The target is acyl carrier protein from bacteria, a small helical protein that carries growing acyl chains during fatty acid synthesis. The binder is a nanobody, a single antibody domain that makes contact mainly through three loops, CDR1 to CDR3. Residues are numbered sequentially along each chain, not by an antibody scheme.

Target sequence: MSRDDLIQKLIELASKRFERPAAELAPDADFFEKLGIDSFQAMELMTDLEEEFDIEIPDYELQGVNTFTKLAEVIEPRL

Starting binder sequence: EVQLVESGGGLVQAGGSLRLSCAASGSISGIIEMGWYRQAPGKQRVVVASIHSDGSTRYSNSVKGRFTISRDNAKNTVYLQMNSLKPEDTAVYYCWLALTYHNMYWGQGTQVTVSS

Here is the predicted structure of the unmutated complex.
Amino acid sequence: MSRDDLIQKLIELASKRFERPAAELAPDADFFEKLGIDSFQAMELMTDLEEEFDIEIPDYELQGVNTFTKLAEVIEPRL
Amino acid sequence: EVQLVESGGGLVQAGGSLRLSCAASGSISGIIEMGWYRQAPGKQRVVVASIHSDGSTRYSNSVKGRFTISRDNAKNTVYLQMNSLKPEDTAVYYCWLALTYHNMYWGQGTQVTVSS
């Protein structure tokens, strides 16, 4: 799976979870400040992606991860 | 730097109650939201509850009506009152906080074990 394919899949998961059009979820936009995603929603998304990819991401590795691009960078090595 | 310390976990029988606390210390200014998630052995993390700086709360469906989240802004502490506990509530409970929308921190967890 390419990095771009992974980013798109994360956006699709978020689009379904938050009931928002995927086009509104820009890959390099800050989740909280630009996309209006709060910390509860972010934690819900982490559950969804860990289930989708059958992975566990340590909390330490999520620090500073605030865009879909950065999230994909953390997920990719664990695939 | 921010440190989160959870407390209040332990062993309790089904139907019982526990109150979890999570105290934030360090460079804490402008807490936006605090919350709890839990993780049972071999399971994925599951969000439990959160409380926003405007006082609004959210709960997962599995705990609605049984758990209550609250906070003491003066002490930068969040609480989780857990009533009517079930064996399926057994997990390590972690708190988190969000200072600004790009700074989140997590605690080390406190074990909750509910025996039947």

No laboratory measurement stands behind what follows: the structures and the effects on binding are all model predictions.

The binder sits on a face of the target built from helices and the loops joining them. Acidic residues (Asp38, Glu50, Glu51, Asp59) surround a nonpolar patch that includes Phe40, Met43 and Leu62. From the framework, the binder's Arg45 forms salt bridges with Glu50 and Asp59, while Tyr37, Val47 and Trp106 pack against the patch and its rim. In CDR2, Arg58 pairs with Asp38 and Ser50 rests on Phe40. In CDR3, Trp96 covers Ser39 and Phe40, Met104 touches Ser39, and Tyr101 and His102 reach the edge. In CDR1, the binder's Glu33 hydrogen-bonds to Ser39 despite lying close to Asp38, which has the same charge.

## Arg58→Lys with His102→Lys

The first design carries two mutations. Arg58, in CDR2, forms a salt bridge with the target's Asp38 and packs on Phe40. His102, in CDR3, packs on Asn66. Both become lysine.

With Arg58→Lys and His102→Lys, the predicted affinity of the binder for the target falls, so the starting design remains the best design so far. The model does not place the new complex with confidence, and the new contacts cannot be read. Lysine keeps the positive charge at position 58 but offers fewer hydrogen-bonding groups than arginine, which may matter beside Asp38. The two mutations were made together, so neither can be blamed alone.

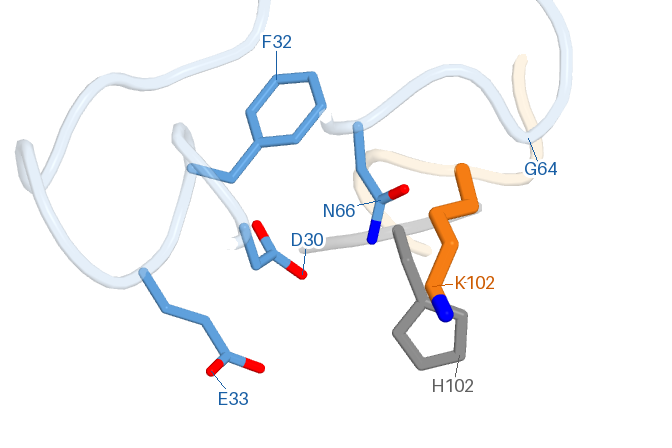
His102→Lys near target residues Asp30, Phe32, Glu33, Gly64 and Asn66, with the old side chain in gray, the new one in orange and the target in blue. In every panel, a dashed line is a polar contact in that particular model; the description keeps to bonds found in a majority of the models.

## Ser50→Gly

Ser50 sits in CDR2, facing the target's Phe40 and packing lightly on it. The mutation to glycine removes the side chain altogether.

Computationally, the binder carrying Ser50→Gly binds comparably to the best design so far, which is therefore kept unchanged. Glycine retains only a marginal contact with Phe40. The likely inference is that serine, small and polar, gains little from its nonpolar neighbor, so little is lost with it.

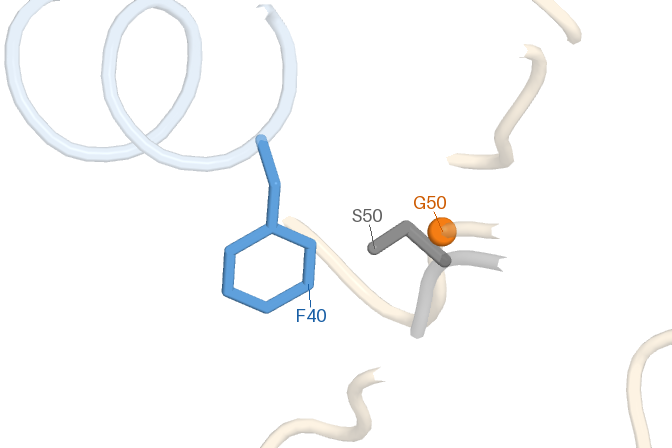
Ser50→Gly beside the target's Phe40.

## Tyr101→Trp with Met104→Asp

Both mutations lie in CDR3. Tyr101 packs on the target's Phe32 and Glu33. Met104 packs on Ser39, and its backbone hydrogen-bonds to Gln63. Tyrosine becomes the larger tryptophan, and methionine becomes the negatively charged aspartate.

The binder with Tyr101→Trp and Met104→Asp is predicted to underperform the best design so far by a wide margin, and it is set aside. No reliable placement emerges for either new side chain. An added negative charge on a target face already rich in acids is a plausible cause, though the pair does not show how much each mutation contributes.

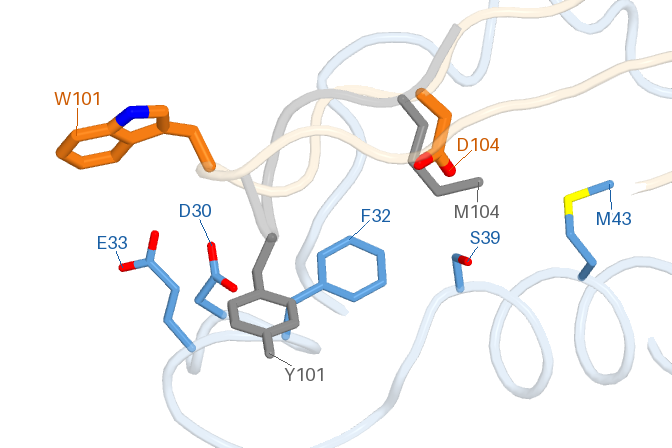
Tyr101→Trp and Met104→Asp, with the variant laid onto the earlier design's pose, near target residues Asp30, Phe32, Glu33, Ser39 and Met43.

## Trp96→Ile

Trp96, in CDR3, lies over the target's Ser39 and Phe40. The mutation replaces its broad aromatic ring system with isoleucine, which is nonpolar but much smaller.

With Trp96→Ile, the predicted affinity of the binder for the target falls sharply, and the best design so far stays as it was. The model finds no dependable pose, so there are no new contacts to compare. Isoleucine probably covers too little of the surface that tryptophan occupies, suggesting that nonpolar character alone is not enough here.

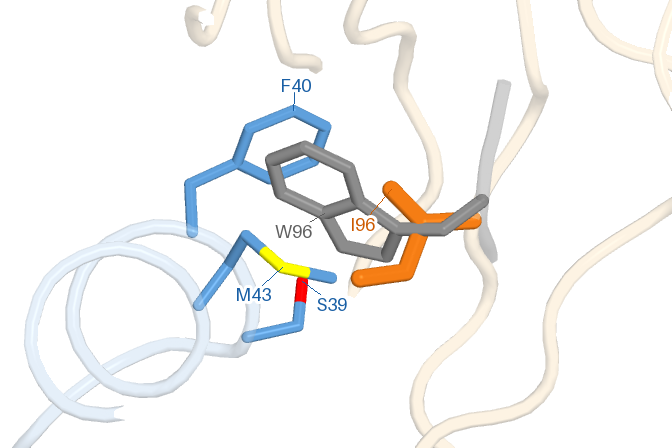
Trp96→Ile near target residues Ser39, Phe40 and Met43.

## Arg58→Phe

Position 58 in CDR2 is taken up again, this time alone. Its arginine pairs with Asp38 and packs on Phe40. Phenylalanine could still offer a surface to Phe40, but it carries no charge.

Computationally, the binder carrying Arg58→Phe binds far less favorably than the best design so far, and arginine is retained. The predicted pose is too uncertain to show where the new ring goes. The simplest inference is that an uncharged side chain leaves Asp38 without its partner.

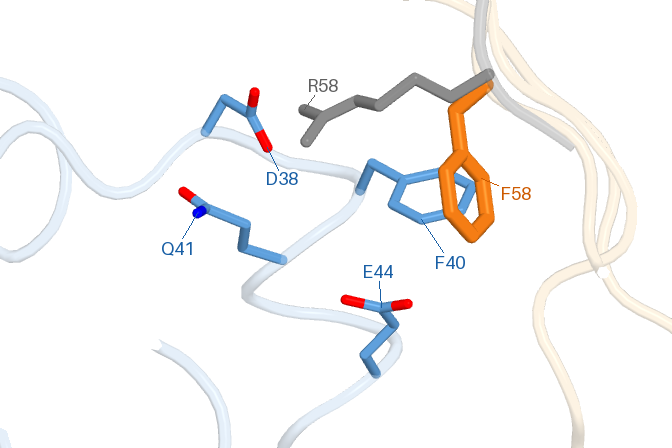
Arg58→Phe, with the variant laid onto the earlier design's pose, near target residues Asp38, Phe40, Gln41 and Glu44.

## Arg58→Tyr

The same arginine, with the same salt bridge to Asp38 and packing on Phe40, now becomes tyrosine. Tyrosine is aromatic like phenylalanine but has a hydroxyl group that can hydrogen-bond.

The binder with Arg58→Tyr is predicted to underperform the best design so far, again by a large margin, and is not carried forward. Its placement is also uncertain. A hydroxyl group can form a hydrogen bond but carries no positive charge, so it probably cannot stand in for arginine beside an aspartate.

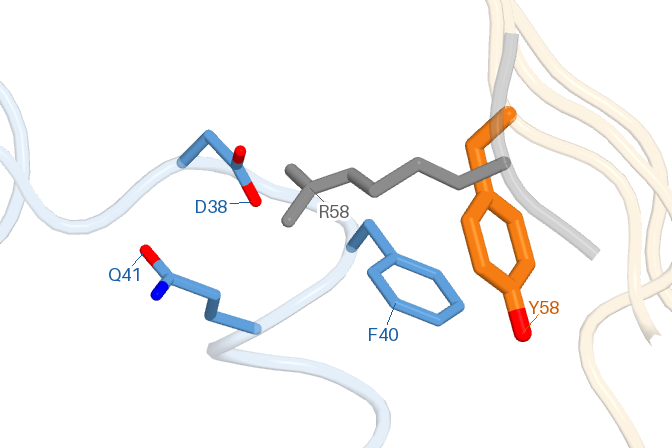
Arg58→Tyr near target residues Asp38, Phe40 and Gln41.

## Ser50→Glu

Position 50 in CDR2 still holds the serine that packs on Phe40. This mutation puts a longer, negatively charged glutamate there.

With Ser50→Glu, the predicted affinity of the binder for the target drops steeply, and serine stays. The model gives no trustworthy pose for the variant. Asp38 lies nearby on the target, so repulsion between like charges is a reasonable explanation, as is the poor match between a charged group and Phe40.

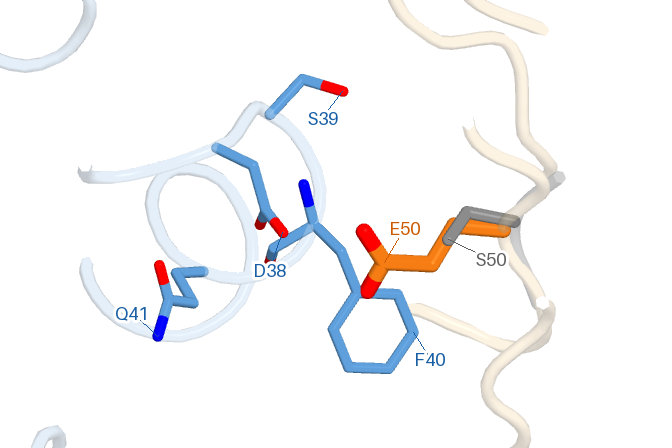
Ser50→Glu, with the variant laid onto the earlier design's pose, near target residues Asp38, Ser39, Phe40 and Gln41.

## Tyr101→Arg

Tyr101, in CDR3, packs on Phe32 and on the target's own Glu33. The mutation replaces the aromatic ring with a long, positively charged arginine.

Computationally, the binder carrying Tyr101→Arg binds more favorably than the best design so far, and it takes over that role. Arg101 still packs on Phe32 but no longer on the target's Glu33. Elsewhere, Trp106 gains packing on Tyr60, while Gln44 loses its contact with Glu51 and Arg45 its salt bridge with Asp59. The listed contacts do not account for the gain. A general attraction between the new positive charge and the acidic target may contribute.

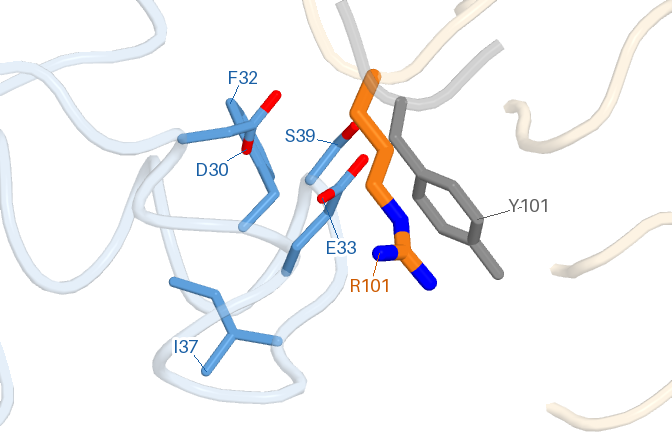
Tyr101→Arg near target residues Asp30, Phe32, Glu33, Ile37 and Ser39.

## Ser50→Ile

The best design so far now has Arg101 and still has Ser50, resting on Phe40. Here the serine becomes isoleucine, a larger and fully nonpolar residue.

The binder with Ser50→Ile is predicted to outbind the best design so far, and it becomes the new reference. Ile50 packs on both Asp38 and Phe40. Around it, Trp96 gains a hydrogen bond to Ser39, and the side chains of Gln44 and Arg45 form new hydrogen bonds at Thr47. Some contacts are given up, including the hydrogen bond from the binder's Glu33 to the backbone of Phe40. The likely benefit is a nonpolar side chain filling space against Phe40.

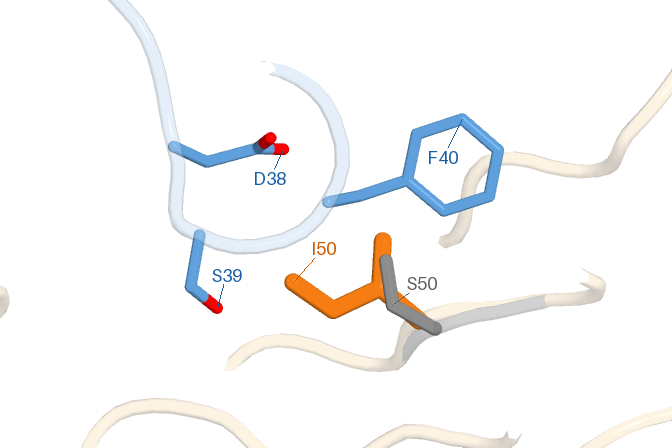
Ser50→Ile near target residues Asp38, Ser39 and Phe40.

## Trp96→Tyr with His102→Thr

Two CDR3 residues change in the design that now carries Ile50 and Arg101. Trp96 packs on Ser39, Phe40 and Met43 and hydrogen-bonds to Ser39. His102 packs on Gly64 and Asn66 and shares a backbone-to-backbone hydrogen bond with Gly64. They become tyrosine and threonine.

With Trp96→Tyr and His102→Thr, the predicted affinity of the binder for the target falls by a large amount, and both original residues are kept. Thr102 preserves all the contacts of His102, whereas Tyr96 packs only on Ser39. Arg45 regains its salt bridge with Asp59, but Arg58 loses a hydrogen bond to Gln41. The contacts point toward the smaller ring at position 96 as the problem, although the pair does not prove it.

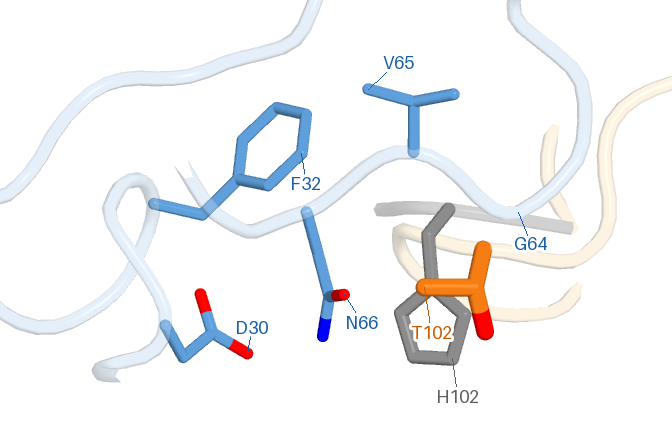
His102→Thr near target residues Asp30, Phe32, Gly64, Val65 and Asn66.

## Arg101→Lys with Tyr105→Phe

Arg101 now packs on Phe32 and Asp38 and hydrogen-bonds to the backbone of Ile37. Tyr105, also in CDR3, only grazes Gln63. The mutations exchange one positive residue for another and strip the hydroxyl group from the tyrosine.

Computationally, the binder carrying Arg101→Lys and Tyr105→Phe binds favorably compared with the best design so far, and both mutations are carried forward. Lys101 has no lasting contact with the target, while Phe105 packs on Gln63. Met104 gains packing on Met43, and His102 moves from Gly64 and Asn66 to Phe32. The firmer contact at position 105 may help, but the two mutations cannot be separated.

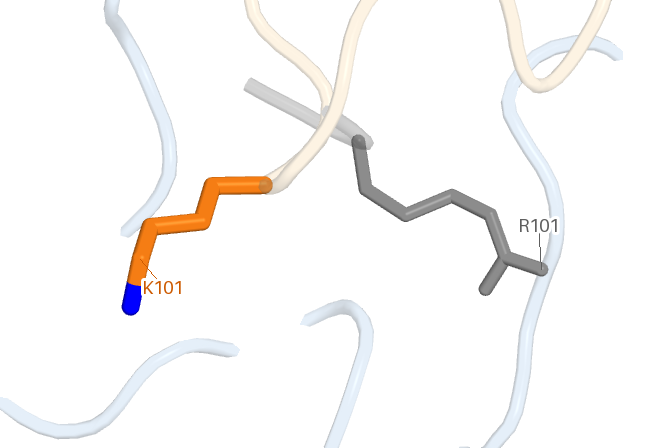
Arg101→Lys, with the old binder laid onto the new pose; no target residue lies close enough to be drawn.

## Asn103→Asp with Phe105→His

Both mutations fall at the tip of CDR3 in the design that now has Ile50, Lys101 and Phe105. Asn103 has only slight contact with Gln63 and Gly64, and Phe105 packs on Gln63. Aspartate adds a negative charge, and histidine makes the ring at position 105 more polar.

The binder with Asn103→Asp and Phe105→His is predicted to match the best design so far, which is left unchanged. Asp103 and His105 each touch Gln63 only weakly. This part of the loop probably contributes modestly, though opposing effects of the two mutations could also cancel.

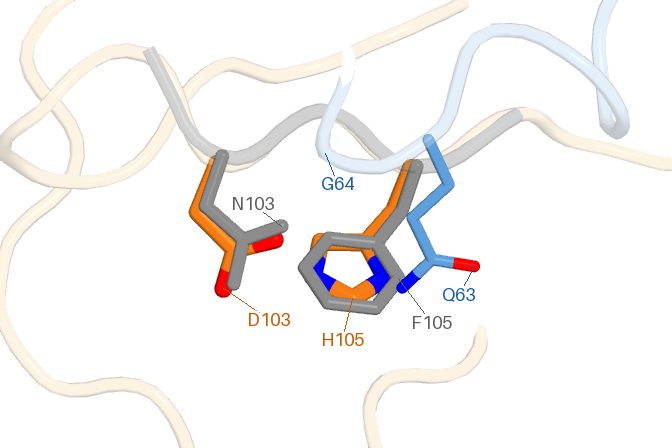
Asn103→Asp and Phe105→His near target residues Gln63 and Gly64.

## Glu33→Gln with Arg58→Lys

The binder's Glu33, in CDR1, hydrogen-bonds to the side chain and backbone of Ser39 while lying near the like-charged Asp38. Arg58 bridges to Asp38, packs on Phe40 and Gln41, and hydrogen-bonds to Gln41. Glutamine removes the negative charge at position 33, and lysine keeps the positive one at position 58.

With Glu33→Gln and Arg58→Lys, the predicted affinity of the binder for the target falls heavily, and neither mutation is kept. No confident placement is available. Relieving the like-charge contact with Asp38 does not rescue the pair. Lysine may be a poor substitute for arginine's several interactions, but the separate effects remain unknown.

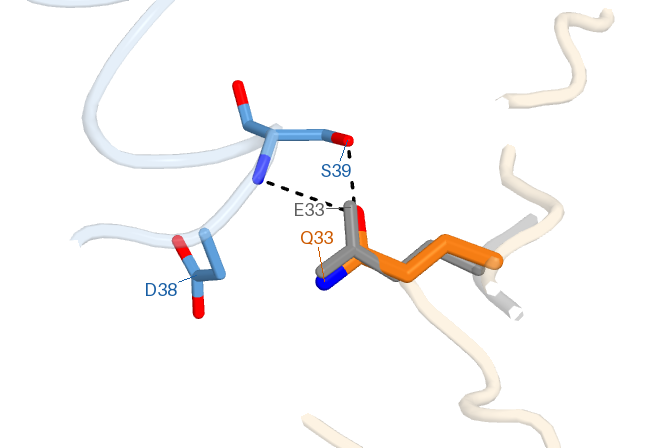
Glu33→Gln near target residues Asp38 and Ser39.

## Arg58→Leu with Phe105→Leu

Arg58 again gives up its salt bridge to Asp38 and its contacts with Phe40 and Gln41, this time for leucine. Phe105, which packs on Gln63, also becomes leucine, trading an aromatic ring for a smaller nonpolar side chain.

Computationally, the binder carrying Arg58→Leu and Phe105→Leu binds much less favorably than the best design so far, which stands. The variant's pose is not well defined. Loss of the positive charge beside Asp38 is the likelier cause, but the contribution of Phe105→Leu is not isolated.

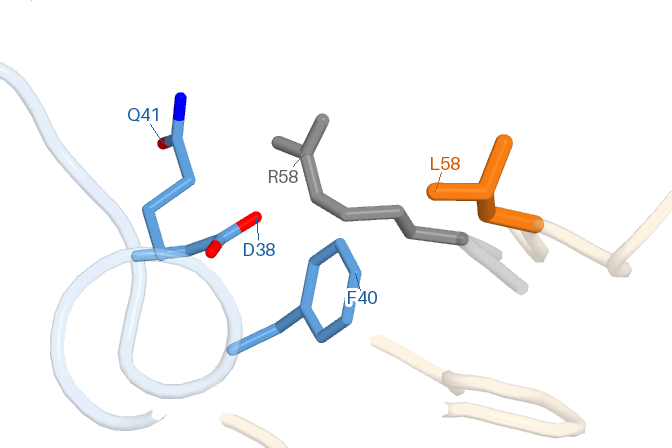
Arg58→Leu near target residues Asp38, Phe40 and Gln41.

## Met104→Arg

Met104, in CDR3, packs on Ser39 and Met43. The mutation puts a long, positively charged arginine in place of this flexible nonpolar side chain.

The binder with Met104→Arg is predicted to underperform the best design so far by a wide margin, and methionine remains. Arg104 keeps only a hydrogen bond from its backbone to Gln63. Trp96 loses both its hydrogen bond to Ser39 and its packing on Phe40, while Lys101 gains contact with Phe32 and His52 with Asp38. A charged side chain is probably unsuited to a position that otherwise packs on Met43, even on an acidic target.

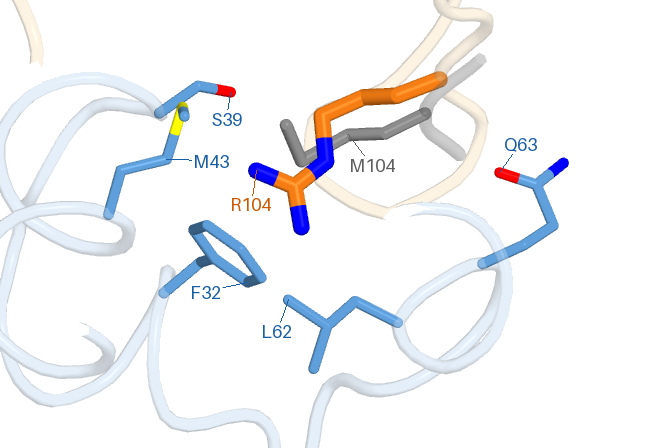
Met104→Arg near target residues Phe32, Ser39, Met43, Leu62 and Gln63.

## Arg58→Tyr, in the current background

This mutation was tried earlier on the starting design. Now Ile50, Lys101 and Phe105 surround it, and Arg58 has hydrogen bonding and packing with Gln41 in addition to its salt bridge with Asp38 and its contact with Phe40.

With Arg58→Tyr, the predicted affinity of the binder for the target again falls by a large amount, so arginine is kept. The model again offers no dependable pose. The altered surroundings do not make tyrosine acceptable, consistent with a need for positive charge opposite Asp38.

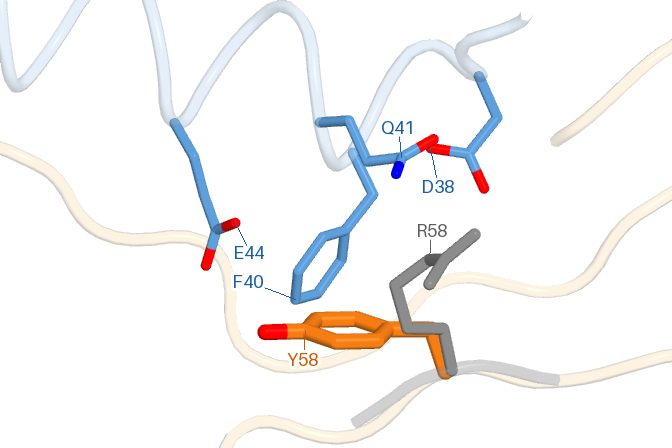
Arg58→Tyr, with the variant laid onto the earlier design's pose, near target residues Asp38, Phe40, Gln41 and Glu44.

## Ile50→Val

Ile50, in CDR2, packs on Asp38, Ser39 and Phe40. Valine has the same branched, nonpolar character but is slightly smaller.

Computationally, the binder carrying Ile50→Val binds comparably to the best design so far, and isoleucine is retained. Val50 packs only on Phe40, while contact with Met43 passes from Trp96 to Trp106. The shared contact with Phe40 may be the one that counts most, since losing the other two has little predicted effect.

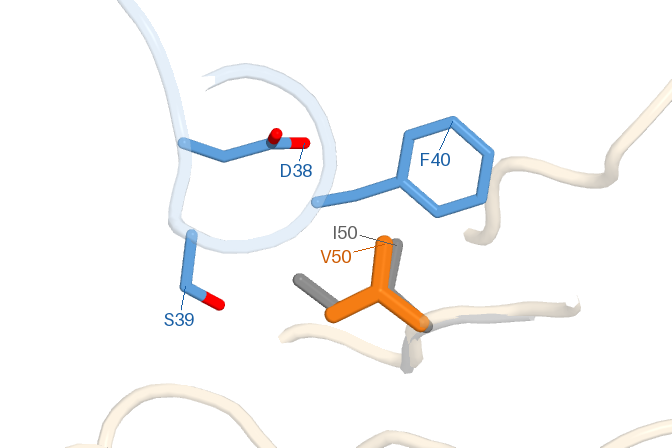
Ile50→Val near target residues Asp38, Ser39 and Phe40.

## Ile50→Tyr

The same isoleucine, with its contacts to Asp38, Ser39 and Phe40, now becomes tyrosine, which is much larger, aromatic and partly polar.

The binder with Ile50→Tyr is predicted to fall far short of the best design so far, and it is not adopted. Tyr50 still packs on Asp38 and Phe40, and Arg45, Arg58 and Lys101 gain packing contacts. Against this, Arg45 loses its hydrogen bond to Thr47 and His52 its hydrogen bond to Asp38. The contact list alone does not explain so large a drop; the bulk of tyrosine may strain the fit.

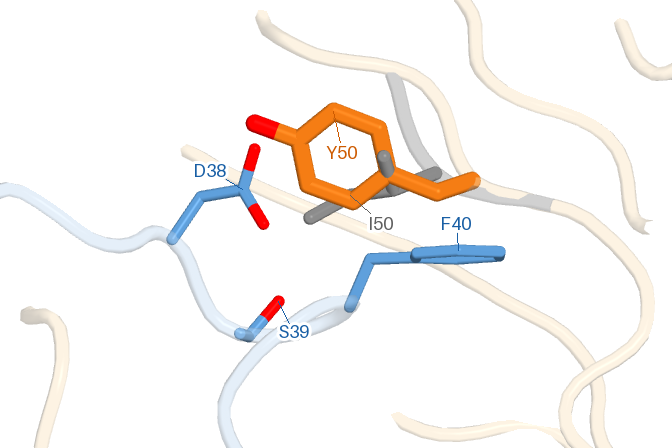
Ile50→Tyr near target residues Asp38, Ser39 and Phe40.

## Ile50→Leu

Ile50, packing on Asp38, Ser39 and Phe40, is finally exchanged for leucine, which has the same size and nonpolar character but a different branching pattern.

With Ile50→Leu, the predicted affinity of the binder for the target stays about where it was, and isoleucine remains in place. Leu50 packs on Asp38 and Phe40, His52 gains packing on Asp38, and Trp106 gains packing on Met43. The position apparently tolerates different shapes of medium-sized nonpolar side chain.

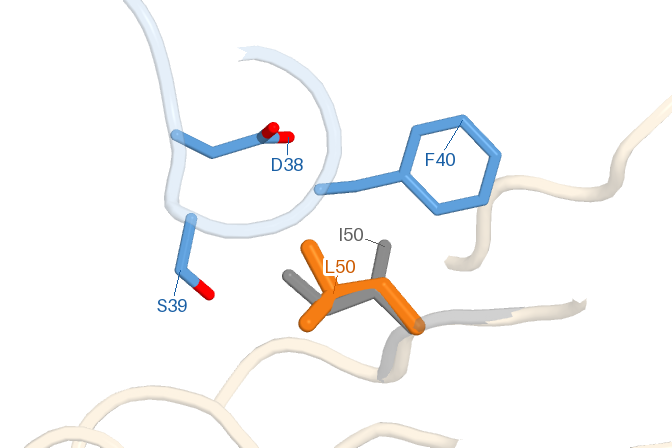
Ile50→Leu near target residues Asp38, Ser39 and Phe40.

## The best design overall

The best design overall combines Ser50→Ile, Tyr101→Lys and Tyr105→Phe, and its predicted binding is far better than that of the starting design.

Final binder sequence: EVQLVESGGGLVQAGGSLRLSCAASGSISGIIEMGWYRQAPGKQRVVVAIIHSDGSTRYSNSVKGRFTISRDNAKNTVYLQMNSLKPEDTAVYYCWLALTKHNMFWGQGTQVTVSS

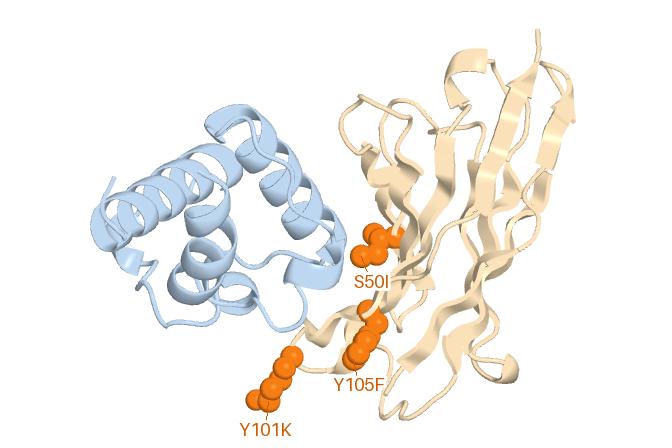
The whole final complex, with the target in pale blue, the binder in pale orange and the side chains that differ from the start shown as orange spheres.

## What this target wants from a binder

The predictions favor a nonpolar core ringed by well-placed positive charge. At position 50, facing Phe40, they favor a medium-sized nonpolar side chain: isoleucine, valine and leucine perform alike, serine and glycine are weaker, and glutamate and tyrosine are strongly disfavored.

Position 58 calls for arginine, which pairs with Asp38 and also reaches Phe40 and Gln41. Phenylalanine and tyrosine fail there on their own. Leucine and lysine appear only in losing pairs, so the case against them is less certain. Position 96 favors tryptophan over Ser39, Phe40 and Met43; isoleucine is clearly worse, and tyrosine probably is. Position 104 suits methionine, with arginine strongly disfavored and aspartate suspect from a paired test.

At the edge, position 101 favors arginine over tyrosine. Lysine is also accepted there, though it arrived together with Phe105 and makes no lasting contact itself. Position 105 is compatible with an aromatic ring near Gln63, but its own contribution is unproven.

The framework contacts, especially Arg45 with Glu50 and Tyr37 and Trp106 with Asp59, recur in the final model but were never tested by mutation. Glu33 is best left alone for now, since it hydrogen-bonds to Ser39 and its only replacement came in a losing pair. Above all, the predictions advise against adding negative charge near Asp38, removing the positive charge that pairs with it, or putting charged side chains where the binder packs on Phe40 and Met43.